Antibody recognition of a Pseudomonas copper chaperone

A histidine, set between two cysteines where a loop runs into a helix, was the most distinctive residue of this site on a Pseudomonas copper chaperone. Its ring can donate hydrogen bonds, accept them and lie against neighboring side chains. The binder was an antibody Fv, examined through a ranked series of variants.

Target sequence: MHVIKVIGMSCAHCVSAIEAAVLKVDNRARVEVDLQAGEVRIDSAEVAAPFRAAIEQAGYTVGD

Starting design: VH: QVQLVQSGAEVKKPGSSVKVSCKASGGTFRDYDYSWVRQAPGQGLEWMGIILAISLKTYYNQRFKGRVTITADESTSTAYMELSSLRSEDTAVYYCARPATPFSQNNIIGVWGQGTLVTVSS VL: DIVMTQTPLSLSVTPGQPASISCRSSQSLVNDQGYNLLHWYLQKPGQSPQLLIYEASKRASGVPDRFSGSGSGTDFTLKISRVEAEDVGVYYCMQTYQEPETFGQGTKLEIK

In silico complex, binder last:
Amino acid sequence: MHVIKVIGMSCAHCVSAIEAAVLKVDNRARVEVDLQAGEVRIDSAEVAAPFRAAIEQAGYTVGD
Amino acid sequence: QVQLVQSGAEVKKPGSSVKVSCKASGGTFRDYDYSWVRQAPGQGLEWMGIILAISLKTYYNQRFKGRVTITADESTSTAYMELSSLRSEDTAVYYCARPATPFSQNNIIGVWGQGTLVTVSS
Amino acid sequence: DIVMTQTPLSLSVTPGQPASISCRSSQSLVNDQGYNLLHWYLQKPGQSPQLLIYEASKRASGVPDRFSGSGSGTDFTLKISRVEAEDVGVYYCMQTYQEPETFGQGTKLEIK
Repeated sequence: MHVIKVIGMSCAHCVSAIEAAVLKVDNRARVEVDLQAGEVRIDSAEVAAPFRAAIEQAGYTVGD
Repeated sequence: QVQLVQSGAEVKKPGSSVKVSCKASGGTFRDYDYSWVRQAPGQGLEWMGIILAISLKTYYNQRFKGRVTITADESTSTAYMELSSLRSEDTAVYYCARPATPFSQNNIIGVWGQGTLVTVSS
Repeated sequence: DIVMTQTPLSLSVTPGQPASISCRSSQSLVNDQGYNLLHWYLQKPGQSPQLLIYEASKRASGVPDRFSGSGSGTDFTLKISRVEAEDVGVYYCMQTYQEPETFGQGTKLEIK
């Protein structure tokens, strides 16, 4: 389970963009986007680094 | 060629429900978010809600207080909007819409269906 | 909910003359990436809305360059440098900063 802080997520279209980015890294991942907390929670066997990179490539700023 | 083709006009009694379909062609269905917007006669545009086809998550305008249900069926490339407990003030043209490009964080609706007139009268 | 206020609600323009429509939002529409999430649509008589301007100032594909958008934050303007007969319809601003997405009341443009 990875918990990634993401800045700039304000609306439903941000949710679908993040979901698409995560599934491109691991198409078996389960992803939950929490707009209120500014968090992306990812259940995957992959390490966190490629998910952080994919979210950044989608145009978002990833926190620590 | 991208198109959103909606089901035909409907006449409904107060208290009943209506379900409007929106068939998408052009592009991959689950790459887009599908919005529903209505327009009462002589009035402006009102956003009703959205479904994210990639995950089937939905977000609704709370003014409809659970009367609206938005669904999607990837196998038929079709989004649906159902409005229950119909009232005369629900008489409107109902539009489906999606962004022109997939997964845009800026949510720029660029493709609209032709609209479906729903008339609610006794 | 973010309230979008358009002025004027109606305008009548001589062909070839400029037109200007204002849209104000009840809060800033600038996201963390610096984009203004404000868009302009034209609904011609009997048609579905069509996108004219996105992100305050960018013209959609196929939209003539006589249409321009400007503004940032809470104050936005759509301008038509030379109005033509085909520009008749209702113009709406729309915000996509947060749900529910909301529209201005519309500005009806007529030819006099």

All structures and outcomes described here were predicted by a structural model and, however plausible, remain unverified by experiment. Residues are numbered sequentially along each chain, not by an antibody convention. Each design was made from the best one so far, the incumbent, and compared with it.

1. Swapping in light-chain Asp32Asn + Tyr97Leu + Glu99Asp left the antibody a stronger predicted binder of the target. Light-chain Asp32, in CDR-L1, had rested against target Ile7 and Gly8; asparagine kept the Gly8 contact and hydrogen-bonded to the backbone of target Gly59, against which light-chain Gln33 now settled. An amide can donate to a backbone carbonyl as a carboxylate cannot, which may have helped. In CDR-L3, Leu97 replaced the tyrosine's glancing contacts with a hydrogen bond from its own backbone to target Ser10. The shorter Asp99 stayed against target Cys11 and bonded to the backbone of target Ala12. No mutation could be credited alone, and all three passed into the new incumbent.

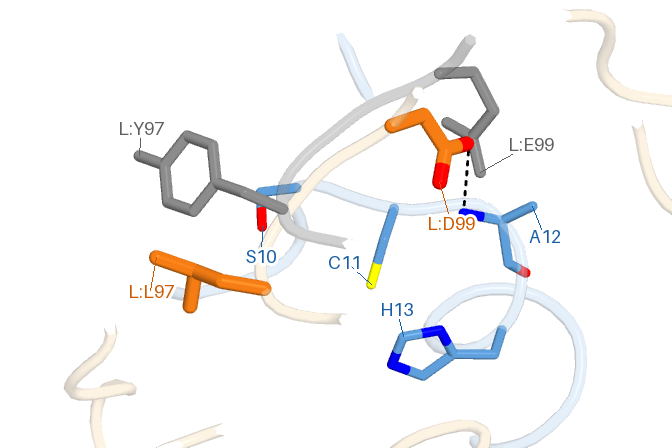
Light-chain Glu99Asp and Tyr97Leu, with old side chains in gray, new ones in orange, and target Ser10, Cys11, Ala12 and His13 in blue. In every panel, a dashed line is a polar contact in that particular model; the text counts only contacts that most of the models share.

2. With heavy-chain Asp33Glu + Ile54Arg + Phe103Tyr swapped in, the antibody ended up a weaker binder in the model. Heavy-chain Glu33 preserved the hydrogen bond to target Ser16, and heavy-chain Tyr103 met target Ala20 as phenylalanine had. The clearest loss lay in CDR-H2, where Ile54 had covered Ser16, Glu19, Ala20 and Leu23 of the target helix and arginine only grazed Leu23. A compact hydrophobic side chain probably suited that surface better than a long charged one, although this mutation was not tested alone. The incumbent stood.

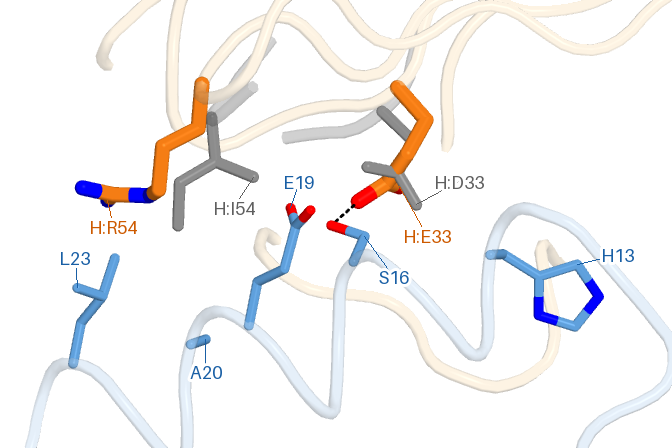
Heavy-chain Ile54Arg and Asp33Glu beside target His13, Ser16, Glu19, Ala20 and Leu23.

3. The predicted effect of heavy-chain Pro99Ser on binding was strongly detrimental. This CDR-H3 proline had made no consistent contact with the target, yet with serine the complex could not be modelled reliably. The contacts did not explain the loss, and an indirect effect on the loop was only a possibility. Proline was retained.

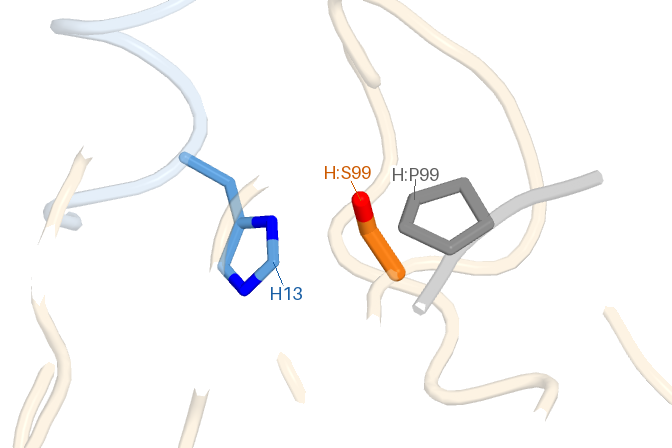
Heavy-chain Pro99Ser, shown with target His13.

4. Introducing heavy-chain Asp33Ala + Gln105Pro with light-chain Glu101Ser left a far weaker predicted binder. In the incumbent, heavy-chain Asp33 had hydrogen-bonded to target Ser16, while light-chain Glu101 and the backbone of heavy-chain Gln105 had bonded to target His13. The variant had no dependable placement on the target. Removing the carboxylates and constraining the backbone may have dismantled the polar surroundings of the histidine, but the effects could not be separated. None of the mutations was kept.

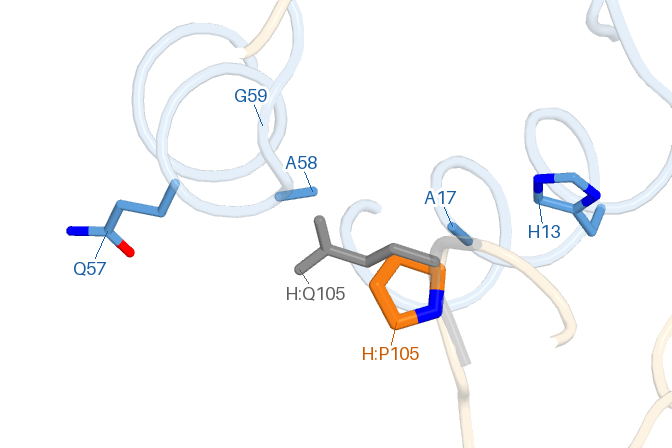
Heavy-chain Gln105Pro, with the variant laid onto the earlier design's pose, near target His13, Ala17, Gln57, Ala58 and Gly59.

5. Given heavy-chain Ile50Val + Leu52Gly and light-chain Asp99Ser, the antibody ended up with much weaker computed binding. Heavy-chain Leu52 had lain across target Ala12, Val15 and Ser16, with heavy-chain Ile50 just reaching Ala12, and light-chain Asp99 had engaged target Cys11 and the Ala12 backbone. The new arrangement was too uncertain to interpret. All three mutations shortened side chains, and loss of the leucine's nonpolar cover over the helix was one plausible cause. The incumbent was unchanged.

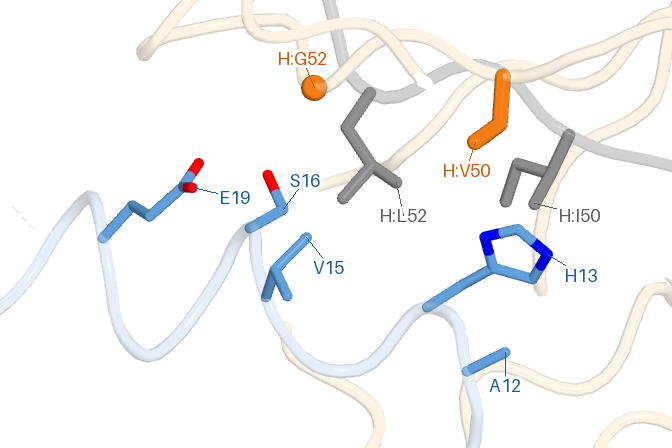
Heavy-chain Leu52Gly and Ile50Val with target Ala12, His13, Val15, Ser16 and Glu19.

6. The modelled effect of light-chain Glu101Trp on binding was severely detrimental. The CDR-L3 glutamate had hydrogen-bonded to target His13, and with tryptophan no trustworthy binding geometry emerged. An indole is much bulkier than a carboxylate and cannot replace it as an acceptor, so the lost bond, crowding or both may have been responsible. Glutamate stayed.

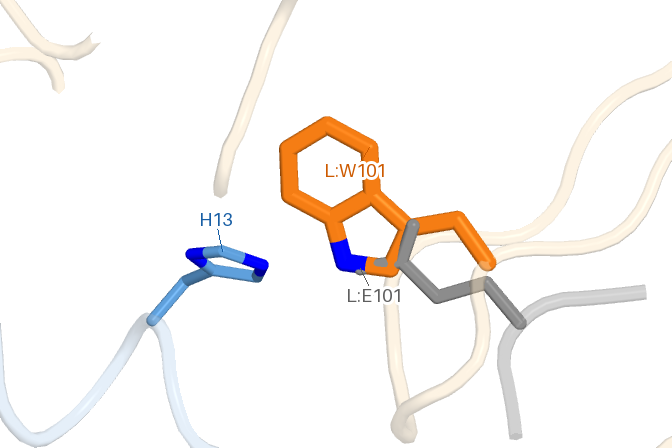
Light-chain Glu101Trp next to target His13.

7. Swapping in heavy-chain Asn106Tyr left the antibody a far weaker binder by prediction. This CDR-H3 asparagine had only brushed target His13, and the model could not settle on a complex for the variant. So faint a contact hardly accounted for the loss, though a large ring may have lacked room or altered the loop. The design was set aside.

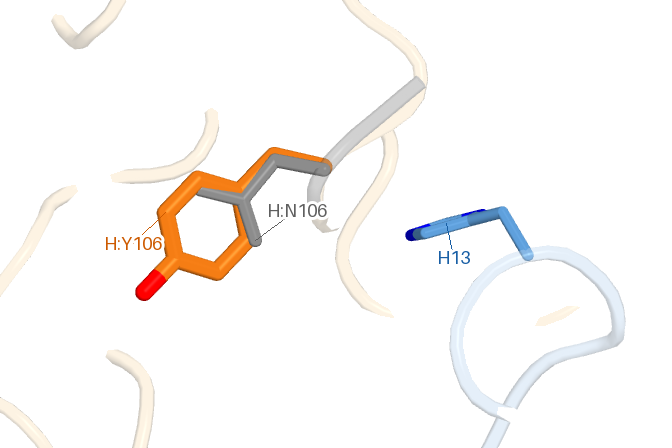
Heavy-chain Asn106Tyr in relation to target His13.

8. With heavy-chain Lys57Trp + Asn107Ser and light-chain Thr96Leu in place, the antibody ended up a much weaker predicted binder. Heavy-chain Lys57 had formed a salt bridge with target Glu19, heavy-chain Asn107 had leaned on target His13, and light-chain Thr96 had skimmed target Cys11 and His13. The variant's position on the target was unresolved. Tryptophan could not supply the lysine's charge, and the other mutations changed side-chain volume near the histidine, so any of them may have contributed. The incumbent remained.

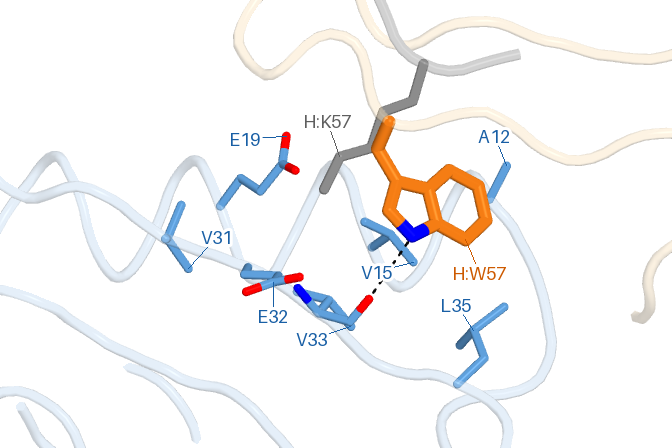
Heavy-chain Lys57Trp among target Ala12, Val15, Glu19, Val31, Glu32, Val33 and Leu35.

9. The computed effect of heavy-chain Ile108Tyr on binding was strongly favorable. Neither residue at this CDR-H3 position made a lasting contact with the target. Elsewhere, heavy-chain Ile50 closed against target Ala12, and heavy-chain Gln105 gained a hydrogen bond to the backbone of target Gly59. The tyrosine may have supported the binding loops from behind, although the contacts did not establish how. This design became the incumbent.

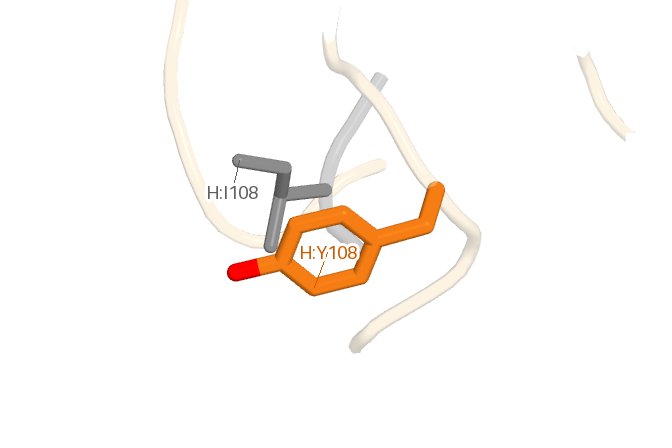
Heavy-chain Ile108Tyr, with no target residue near enough to be drawn.

10. Introducing heavy-chain Phe103Gly + Gln105Pro with light-chain Gln33Arg left a far weaker binder in the model. Heavy-chain Phe103 had covered target Ser16 and Ala20, whereas glycine scarcely reached target Ala17. Heavy-chain Pro105 lay against target Ala58, Gly59 and Tyr60 but lacked the glutamine's hydrogen bond to Gly59. Light-chain Arg33 kept the contact with target Gly59, while light-chain Asn32 moved its hydrogen bond from that residue's backbone to that of target Ile7. Uncovering the helix and losing the Gly59 bonds were both plausible costs. The mutations were dropped.

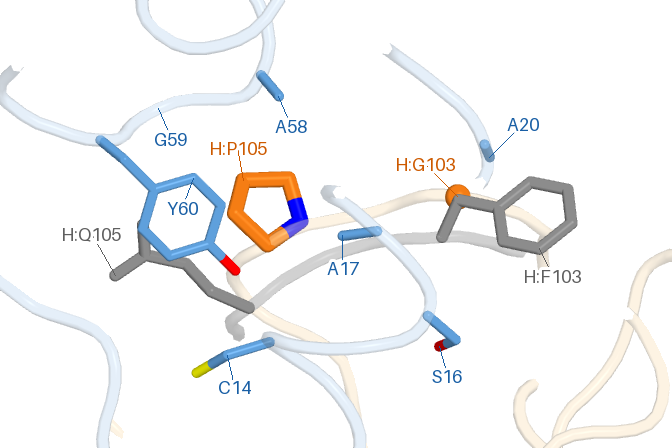
Heavy-chain Gln105Pro and Phe103Gly with target Cys14, Ser16, Ala17, Ala20, Ala58, Gly59 and Tyr60.

11. With heavy-chain Pro99Asn swapped in, the antibody ended up a stronger predicted binder. In this incumbent the proline rested against target His13, and asparagine did likewise. Heavy-chain Lys57 lost its close packing with target Glu19 but kept the salt bridge, and light-chain Gln98 no longer lay against target Ser10. These changes did not explain the gain. Serine had fared badly here in an earlier background, so polarity alone seemed an unlikely reason. Asparagine was carried into the new incumbent.

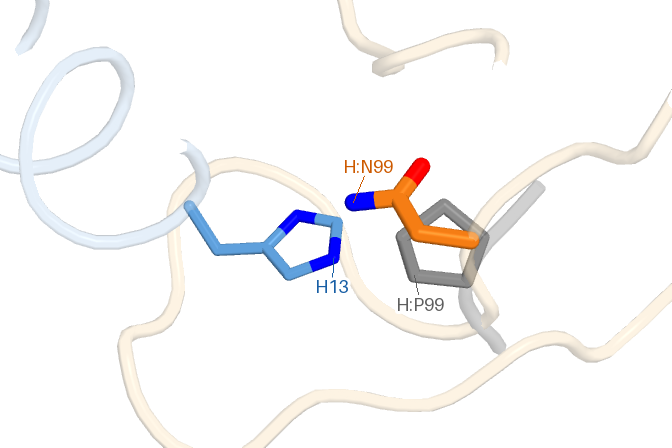
Heavy-chain Pro99Asn alongside target His13.

12. The predicted effect of heavy-chain Phe103Leu on binding was detrimental. Leucine met target Ser16 and Ala20 just as phenylalanine had, and heavy-chain Gln105 added a contact with target Cys14, so no lost partner accounted for the result. The broad, flat ring may have fitted over these small helix residues better than a branched side chain. The incumbent kept its phenylalanine.

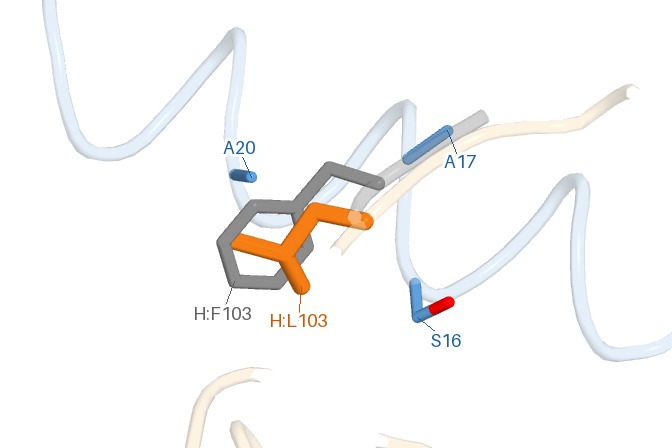
Heavy-chain Phe103Leu beside target Ser16, Ala17 and Ala20.

13. Swapping in heavy-chain Lys57Pro left the antibody with far weaker expected binding. The CDR-H2 lysine had formed salt bridges with target Glu19 and Glu32 and a hydrogen bond to the backbone of target Val31, spanning the helix and a neighboring strand. Proline made only marginal contact with Glu19, and heavy-chain Phe103 drew away from target Ser16. Loss of the positive charge at this acidic patch was the likeliest cause, though proline may also have distorted the backbone. Lysine was retained.

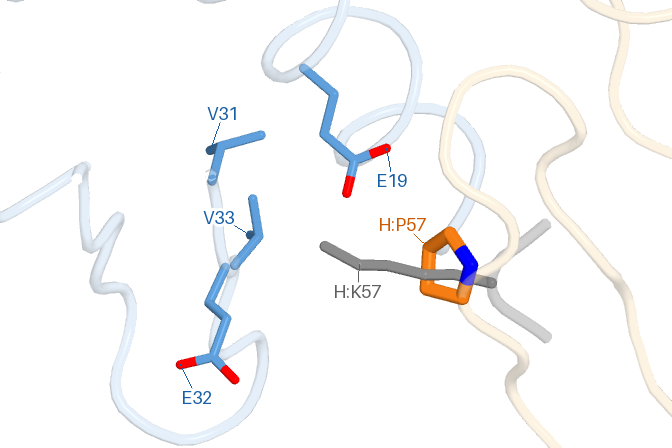
Heavy-chain Lys57Pro with target Glu19, Val31, Glu32 and Val33.

14. Given heavy-chain Tyr59Arg, the antibody ended up a much weaker binder by prediction. The CDR-H2 tyrosine had lain over target Ala12 and Val15, and the arginine variant yielded no credible bound structure. Those nonpolar side chains presumably suited an aromatic face and offered little to compensate for burying a charge. The incumbent held.

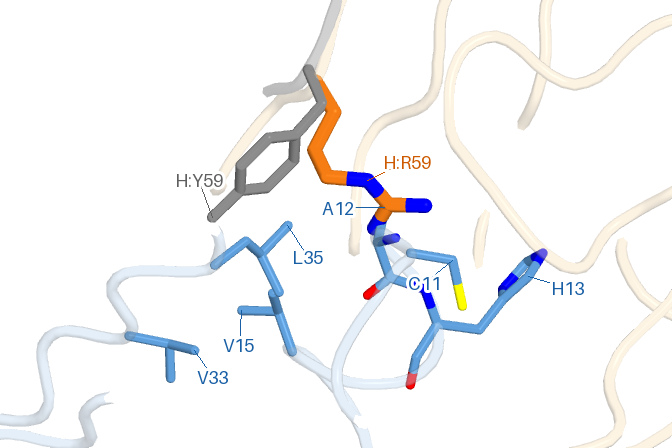
Heavy-chain Tyr59Arg, with the variant superimposed on the earlier design's pose, near target Cys11, Ala12, His13, Val15, Val33 and Leu35.

15. The modelled effect of heavy-chain Asp33Ala + Asn99Asp + Gln105Pro on binding was strongly detrimental. Heavy-chain Asp33 had hydrogen-bonded to target His13 and Ser16, and alanine held neither, although the new heavy-chain Asp99 did bond to His13. Heavy-chain Pro105 met target Ala17 in place of the glutamine's contacts with target Gly59 and Tyr60. Heavy-chain Ile54 also lifted from target Ser16, Glu19 and Ala20. A new bond to the histidine apparently could not offset these wider losses, and the design was not kept.

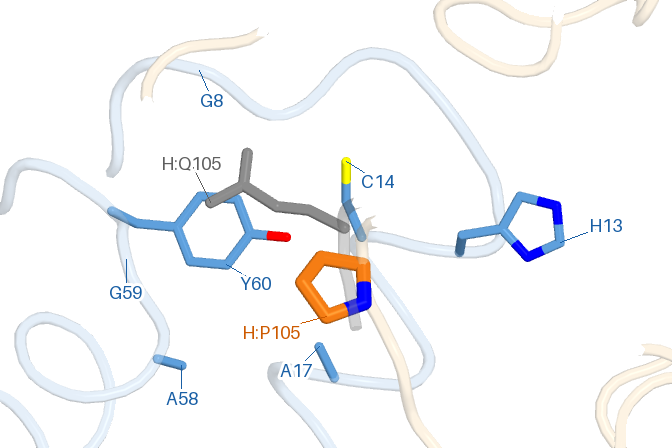
Heavy-chain Gln105Pro with target Gly8, His13, Cys14, Ala17, Ala58, Gly59 and Tyr60.

Design 11 was the best overall. It combined light-chain Asp32Asn + Tyr97Leu + Glu99Asp with heavy-chain Pro99Asn + Ile108Tyr, ranked far above the start and had a confidently predicted interface.

Final design: VH: QVQLVQSGAEVKKPGSSVKVSCKASGGTFRDYDYSWVRQAPGQGLEWMGIILAISLKTYYNQRFKGRVTITADESTSTAYMELSSLRSEDTAVYYCARNATPFSQNNYIGVWGQGTLVTVSS VL: DIVMTQTPLSLSVTPGQPASISCRSSQSLVNNQGYNLLHWYLQKPGQSPQLLIYEASKRASGVPDRFSGSGSGTDFTLKISRVEAEDVGVYYCMQTLQDPETFGQGTKLEIK

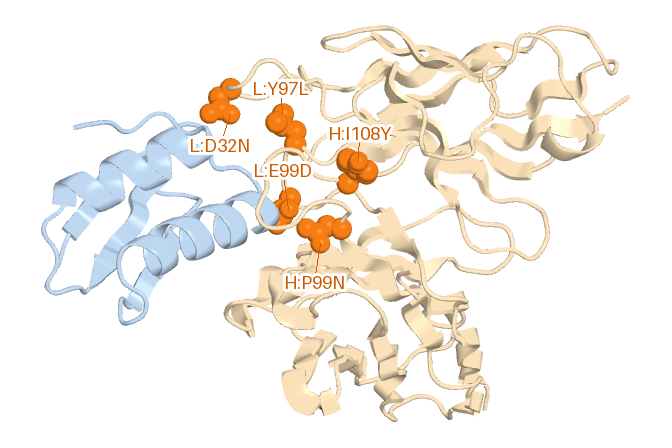
The whole final complex, with the target in pale blue, the antibody in pale orange and side chains that differ from the start as orange spheres.

The predictions favored a binder that surrounded target His13 with polar side chains: carboxylates at heavy-chain Asp33 and light-chain Glu101, and asparagines at heavy-chain positions 99 and 107. Along the target helix they favored hydrophobic cover from heavy-chain Ile50, Leu52 and Ile54, with aromatic rings at heavy-chain Tyr59 and Phe103. The acidic pair of target Glu19 and Glu32 was matched by the positive charge of heavy-chain Lys57. The target's backbone took hydrogen bonds from the amides of heavy-chain Gln105 and light-chain Asn32, and from light-chain Leu97 and Asp99. Away from direct contact, tyrosine was much preferred to isoleucine at heavy-chain position 108.

Single mutations argued against tryptophan at light-chain position 101 and, in the heavy chain, against proline at 57, arginine at 59, serine at 99, leucine at 103 and tyrosine at 106. The predictions also disfavored designs that stripped the side chains from heavy-chain positions 33, 52 or 103, or placed arginine at 54 or proline at 105, although those mutations were seen only in combination.